# Substitutions in a minibinder against an Actinomycetospora NimA-like flavoprotein

The target was a nitroimidazole reductase NimA-like, FMN-containing flavoprotein from Actinomycetospora (pyridoxamine 5'-phosphate oxidase superfamily), or possibly one domain of it. The site comprised two helical segments with neighbouring strands and loops. Every structure and outcome described here was computed, and none was measured.

Target sequence: MDTCRETEALPVTECWTRLASVPVGRLVFTERALPAVHPVNFLVHGRSVIIRTGPGTKLDAARRGDVVAFEADHIDPGSRTGWSVLVVGHAAVVGDVDRLVAVLDPQHRPWVRGRGIHVIEVCGERVTGRRLVLDRNPAA

Starting 64-residue minibinder: NKKNITPEEVAAILAEFRKQFGALFAELDRLLKSGKATEADFQKFMSDMGKLVDELADFLEKLN

Computed backbone of the complex, before any changes:
Amino acid sequence: MDTCRETEALPVTECWTRLASVPVGRLVFTERALPAVHPVNFLVHGRSVIIRTGPGTKLDAARRGDVVAFEADHIDPGSRTGWSVLVVGHAAVVGDVDRLVAVLDPQHRPWVRGRGIHVIEVCGERVTGRRLVLDRNPAA
Amino acid sequence: NKKNITPEEVAAILAEFRKQFGALFAELDRLLKSGKATEADFQKFMSDMGKLVDELADFLEKLN
């Protein structure tokens, strides 16, 4: 039985590099007084996590400016190492055209097609990361 | 084929988008500060924002 343990904190710059290396994370927010966790595709832009979302509770949290969390992780079974990163900050609807152009540009960001999609961000106000090691049970 | 559009025309179109996004966010700010905003007001803002984002995305695809 494999066990996963955290070993060391990641420097903040490495946190953003690691986040940029995976396509999916989890947005964590309050939905009608209960915790909600939604898997989302995302991009890193500056020190923000950028998410496309249609109408729904994620967009509502962003329009209210709620404090939310975003988490992504990866474990490479070959090297038996990985990382996890947590971003905590205010959600916001992105309306700055220069930022929208940067994240919507199809030549640099082949964004998933859809209509009625909004762009929201989680501001990187608090970023923490950990290195992970997957320990193998030696009795095997 | 690509539409033949000049850099000056691109800048003008982007300036118009900045104006329209600015107006939408100014309206959101007024709604939040009023204390009287309804759920319908927020849904209209989100619908208008979504249409404007769709238009910007369509414009950027034409530039490819």

In the binder's first helix, Arg18 formed a salt bridge with target Asp98, while Phe21 and Phe25 together covered target Val93, Gly95, Val97 and Leu100. The second helix ran from target Leu59 and Arg63, past His118 and Arg115, to Val101 and Leu104. Each variant was built on and compared with the current lead, the best design up to that point.

## p.Leu32Arg/p.Phe42Trp

The pair p.Leu32Arg/p.Phe42Trp was predicted to be beneficial relative to the starting design and became the current lead. Binder position 32, in the first helix, had no stable target contact before or after. In the second helix, Trp42 lay against target Arg63 as Phe42 had. The larger ring may cover the arginine better, although neither substitution was tested alone.

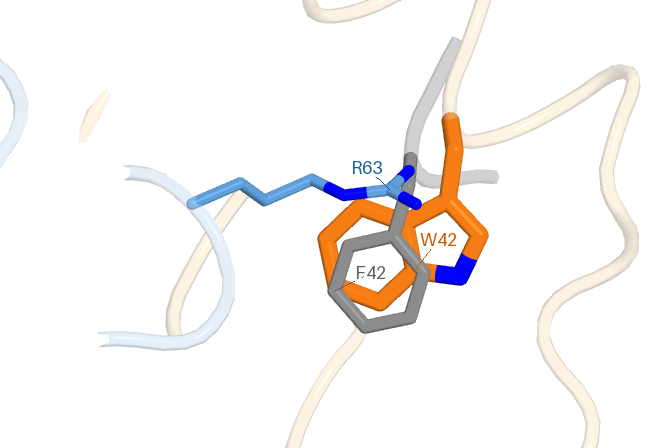
The p.Phe42Trp substitution beside target Arg63, with the old side chain in gray, the new one in orange and the target in blue. These views use one predicted model apiece and draw its polar contacts as dashes; only those that persist from model to model count as bonds in the text.

## p.Phe21His

The predicted effect of p.Phe21His was strongly negative, and the lead was retained. Binder Phe21 had rested on target Gly95, Val97 and Leu100, whereas the histidine variant could not be placed with confidence. A smaller, polar ring probably suited this nonpolar patch poorly.

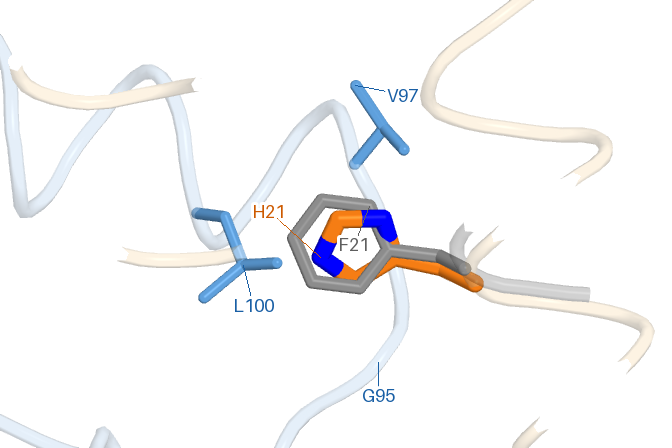
The p.Phe21His substitution with target Gly95, Val97 and Leu100.

## p.Val53Thr

The substitution p.Val53Thr was predicted to be beneficial and was carried forward. In the binder's second helix, Val53 had only grazed target Leu104 and Ile117, while Thr53 packed against Ile117. Binder Asp54 gained a hydrogen bond to the Ile117 backbone and lost its salt bridge with target Arg115. Threonine keeps valine's branched shape but carries a hydroxyl, which may have suited the edge of this loop.

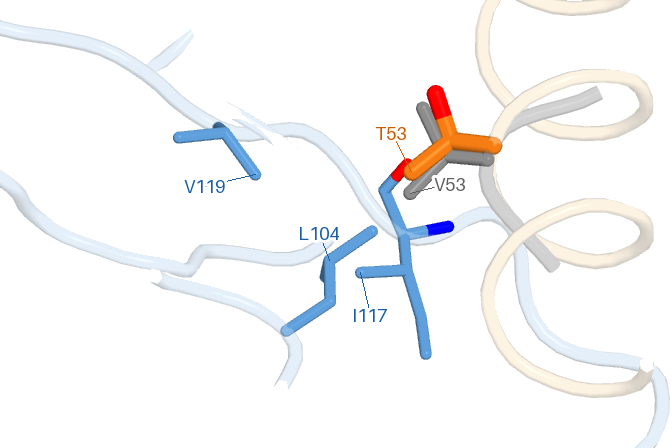
The p.Val53Thr substitution with target Leu104, Ile117 and Val119.

## p.Arg32Tyr

For p.Arg32Tyr, the predicted effect was negative, so arginine stayed. In the current lead, binder Arg32 now hydrogen-bonded to the backbone of target Arg63. Tyr32 kept that bond, added another to the target Arg64 backbone and leaned on Arg64. These local gains did not explain the outcome, although binder Asp54 did lose its bond to target Ile117.

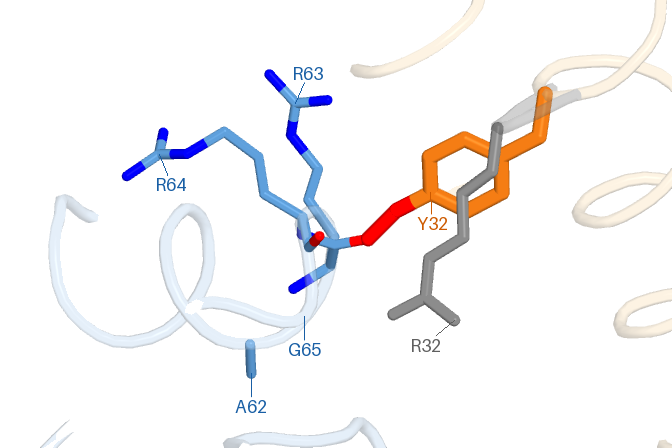
The p.Arg32Tyr substitution with target Ala62, Arg63, Arg64 and Gly65.

## p.Glu39Leu/p.Gly50Ala

Together, p.Glu39Leu/p.Gly50Ala were predicted to be strongly deleterious, and neither was kept. Binder position 39 had no persistent target contact in the lead or the variant. Further along the second helix, Gly50 had skimmed target Gly116, Ile117 and His118, whereas Ala50 pressed on Gly116 and His118. The bond from binder Asp54 to Ile117 disappeared. The added methyl may have held the helix away from the loop, but its effect was not isolated.

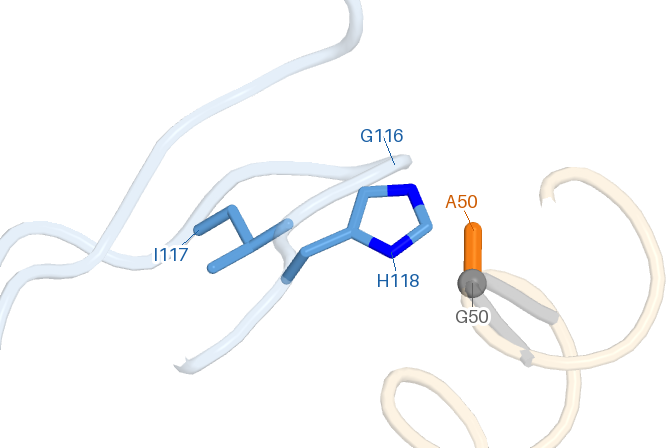
The p.Gly50Ala substitution with target Gly116, Ile117 and His118.

## p.Arg32Phe/p.Leu56Val

The variant p.Arg32Phe/p.Leu56Val had a strongly negative predicted effect and was set aside. In the lead, binder Arg32 bonded to the target Arg63 backbone, and binder Leu56 met target Leu100 and Leu104. No reliable arrangement emerged for the variant. A phenylalanine side chain cannot donate that hydrogen bond, and valine has less reach than leucine, so either change could have contributed.

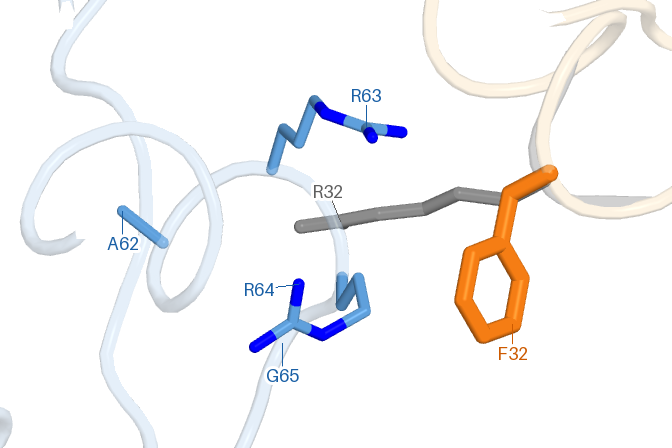
The p.Arg32Phe substitution, overlaid on the earlier design's pose, with target Ala62, Arg63, Arg64 and Gly65.

## p.Asp54Asn/p.Asn64Tyr

The combination p.Asp54Asn/p.Asn64Tyr was predicted to be neutral, leaving the lead unchanged. Binder Asp54 had contacted target Arg115 and bonded to the Ile117 backbone. Asn54 instead bonded to the Arg115 backbone and lay against Gly116 and Ile117. At the binder's C terminus, residue 64 exchanged contact with target Pro106 for Gln107. Both positions appeared to trade comparable interactions, though opposing effects could also have cancelled.

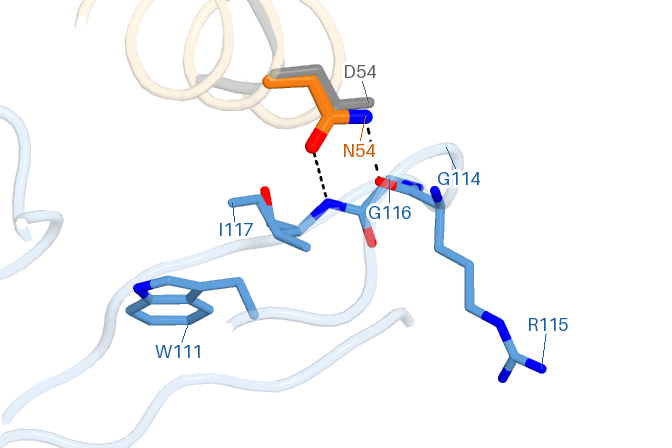
The p.Asp54Asn substitution with target Trp111 and Gly114 through Ile117.

## p.Phe25Met/p.Met46Leu

The predicted effect of p.Phe25Met/p.Met46Leu was strongly positive, and this variant became the current lead. Binder Phe25 had by then only brushed target Val93, whereas Met25 settled against target Gly95. Binder Leu46 preserved methionine's packing with target Leu59 and Arg63 and its backbone hydrogen bond to His118. The backbone of binder Gly50 also gained a bond to His118. Flexible methionine and compact leucine may have let the helices seat more closely, but their contributions could not be separated.

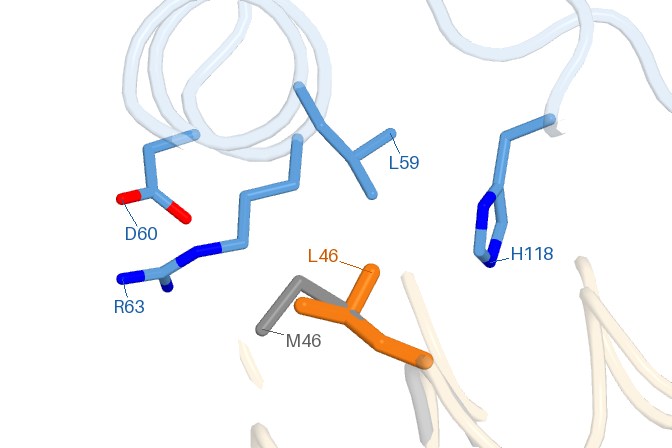
The p.Met46Leu substitution with target Leu59, Asp60, Arg63 and His118.

## p.Met25Gln

On its own, p.Met25Gln was predicted to be deleterious and was not adopted. Binder Gln25 lost methionine's contact with target Gly95 and found no lasting replacement, although binder Leu56 gained contact with target Val101. Glutamine resembles methionine in length, which suggested that nonpolar character mattered here.

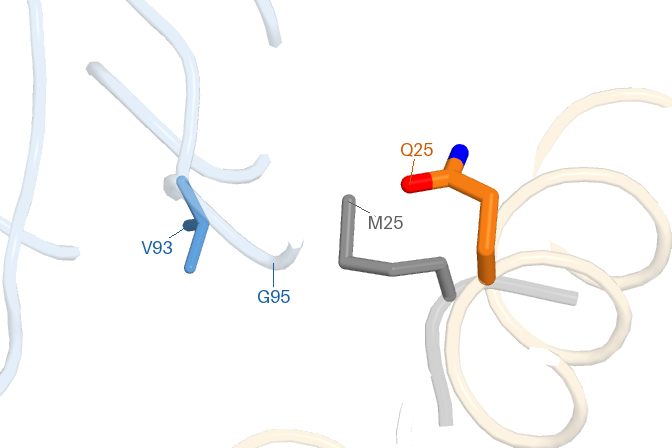
The p.Met25Gln substitution with target Val93 and Gly95.

## p.Arg18Ala/p.Met49Gln

With p.Arg18Ala/p.Met49Gln, the predicted effect was strongly negative, and the lead stood. Binder Ala18 still touched target Val97 but lacked arginine's salt bridge to Asp98. Binder Gln49 retained methionine's contacts with target Val93 and His118 and added a hydrogen bond to the Val94 backbone, while binder Phe21 lost contact with target Gly95. The missing charge pair, the cost of partly burying an amide, or both may have outweighed the new bond.

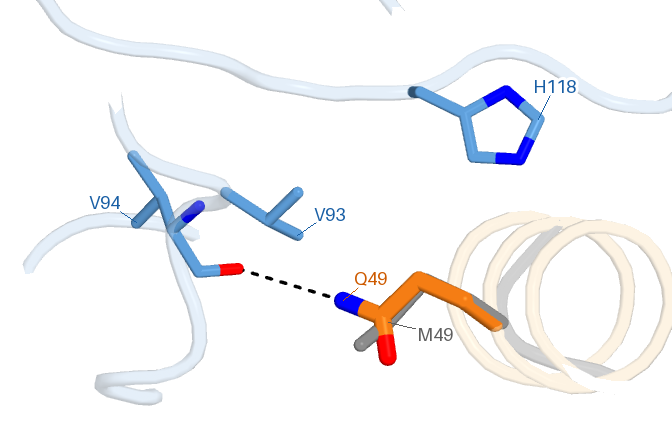
The p.Met49Gln substitution with target Val93, Val94 and His118.

## p.Met25His/p.Trp42Tyr

The pair p.Met25His/p.Trp42Tyr was predicted to be strongly deleterious and was dropped. Binder Met25 and Trp42 had covered target Gly95 and Arg63, respectively, but the variant's placement was too uncertain to assign contacts. Polarity at position 25 was a plausible cause, as with glutamine, and the smaller ring at position 42 may have added to it.

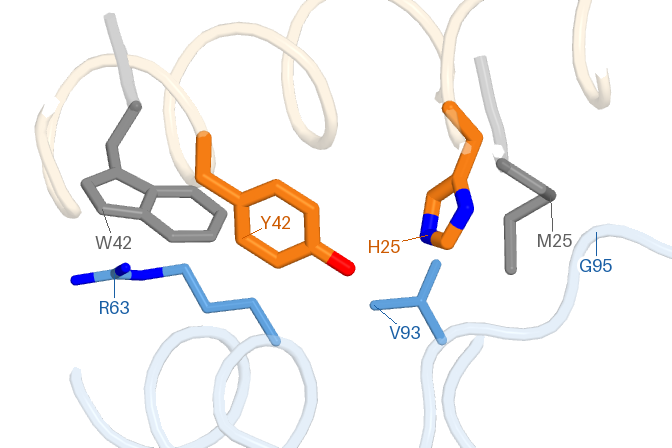
The p.Met25His/p.Trp42Tyr substitutions, overlaid on the earlier design's pose, with target Arg63, Val93 and Gly95.

## p.Phe21Met/p.Gly50Asp

For p.Phe21Met/p.Gly50Asp, the predicted effect was strongly negative, so the lead remained. Binder Met21 reached target Gly95, Val97 and Leu100 as phenylalanine had, and binder Phe17 gained contact with Val97. Binder Asp50 lay against target Gly116 and His118, bonding to the Gly116 backbone in place of glycine's bond to His118. That histidine also lost its hydrogen bond with binder Leu46 and its packing with binder Met49. This pattern suggested crowding at position 50, without excluding a cost from losing the ring at 21.

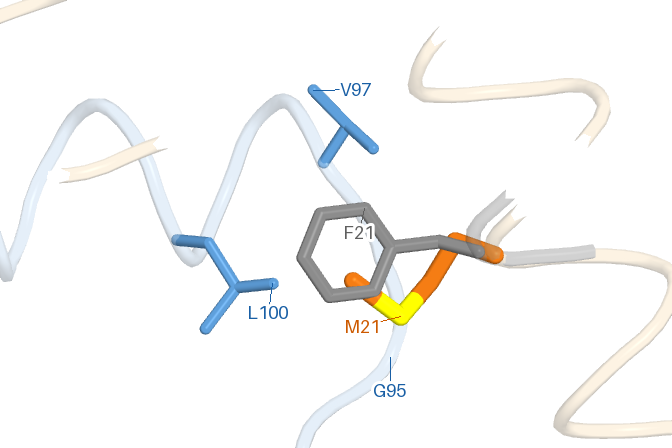
The p.Phe21Met substitution with target Gly95, Val97 and Leu100.

## p.Leu56Val

Tested alone, p.Leu56Val was predicted to be deleterious, and leucine was kept. Binder Leu56 had spanned target Leu100 and Leu104, but Val56 reached only Leu104. Elsewhere, binder Asp54 and Glu61 gained salt bridges to target Arg115 and Arg109, respectively, and binder Phe17 met target Val97. These additions apparently did not make up for reduced hydrophobic packing along the target helix.

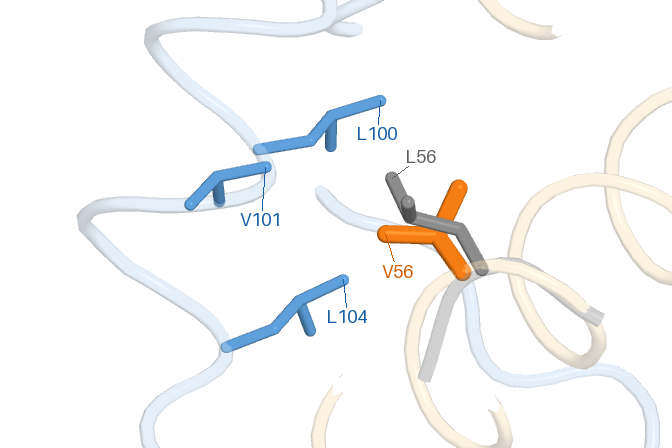
The p.Leu56Val substitution with target Leu100, Val101 and Leu104.

## p.Met25Ile/p.Trp42Ile

The variant p.Met25Ile/p.Trp42Ile was predicted to be strongly deleterious and went no further. Binder positions 25 and 42 still contacted target Gly95 and Arg63, respectively, and binder Asn64 gained contact with target Gln107. However, binder Gly50 lost its backbone bond to target His118. Isoleucine branches close to the backbone and may have reproduced neither methionine's flexible fit nor tryptophan's broad face.

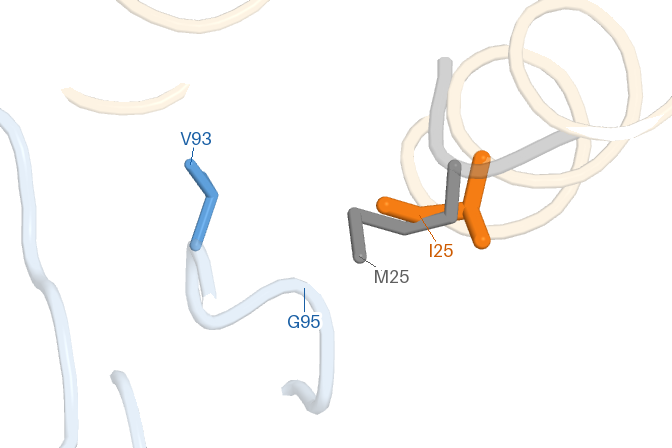
The p.Met25Ile substitution with target Val93 and Gly95.

## p.Phe21Ile/p.Leu28Val

The predicted effect of p.Phe21Ile/p.Leu28Val was negative, and neither substitution was retained. Binder Ile21 kept contact with target Gly95 and Val97 but did not reach Leu100. Binder Val28 lacked leucine's marginal contacts with target Arg63 and Val93. Binder Met49 also lost target Val93, while binder Leu56 gained target Val101. The two smaller side chains probably filled the interface less completely.

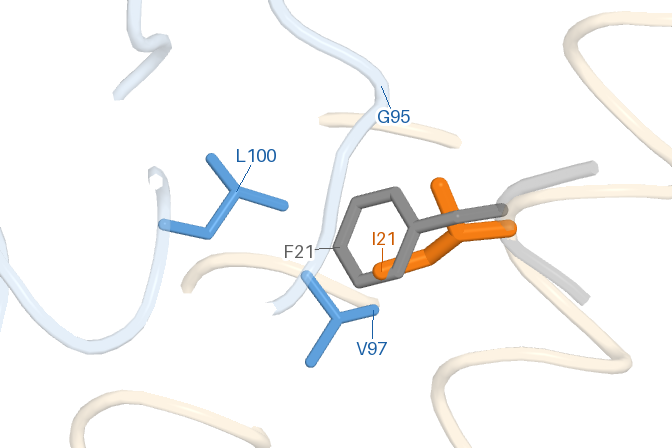
The p.Phe21Ile substitution with target Gly95, Val97 and Leu100.

## p.Gly50Gln/p.Asp54Pro

The combination p.Gly50Gln/p.Asp54Pro was predicted to be strongly deleterious and did not replace the lead. The binder's Gly50 backbone had bonded to target His118, and its Asp54 to the target Gly116 backbone. The variant yielded no dependable model of the complex. Glutamine may have crowded the target loop, and proline may have distorted the binder's second helix.

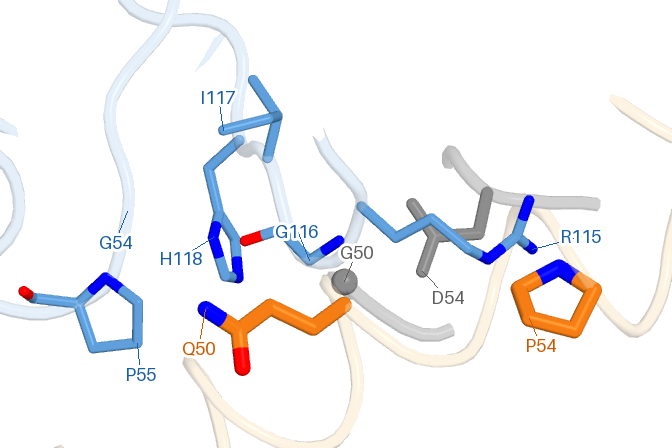
The binder's p.Gly50Gln/p.Asp54Pro substitutions, overlaid on the earlier design's pose, with target Gly54, Pro55 and Arg115 through His118.

## The best design and the target's predicted preferences

The best design carried p.Phe25Met/p.Leu32Arg/p.Phe42Trp/p.Met46Leu/p.Val53Thr, whose combined predicted effect relative to the start was strongly positive. Its interface was modelled with confidence.

Final sequence: NKKNITPEEVAAILAEFRKQFGALMAELDRLRKSGKATEADWQKFLSDMGKLTDELADFLEKLN

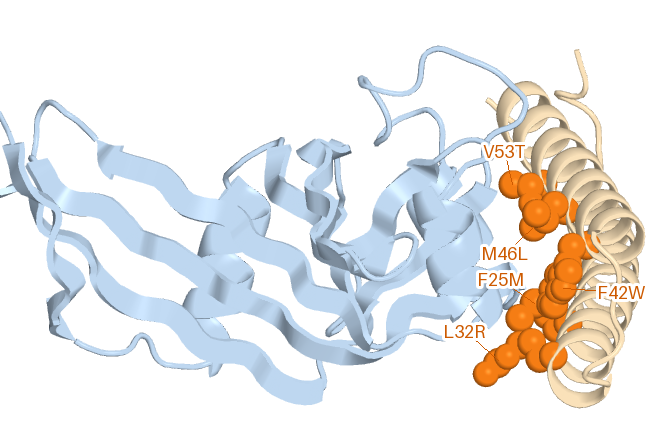
The final complex, with the target in pale blue, the binder in pale orange and side chains differing from the start as orange spheres.

The predictions favored hydrophobic side chains large enough to cover the target's nonpolar surface. Binder Phe21 lay over target Gly95, Val97 and Leu100, binder Met25 against Gly95, and binder Leu56 across Leu100 and Leu104, each supported by a single-substitution comparison. Binder Leu60 extended this surface to target Val101 but was never varied. Evidence from paired substitutions favored binder Trp42 and Leu46 against target Arg63, binder Met49 against target Val93 and His118, and a positive charge at binder position 18 opposite target Asp98.

Near target Gly116 to His118, the models favored a close backbone approach, with glycine at binder position 50, threonine at 53 and a hydrogen-bonding aspartate, or possibly asparagine, at 54. They disfavored polar replacements at binder positions 21 and 25, a shorter side chain at 56 and aromatic residues at 32. Every variant with a side chain added at 50 fared much worse, as did the one with proline at 54, although each carried a second substitution. Extra hydrogen bonds or salt bridges did not by themselves ensure better predicted binding when existing contacts were lost.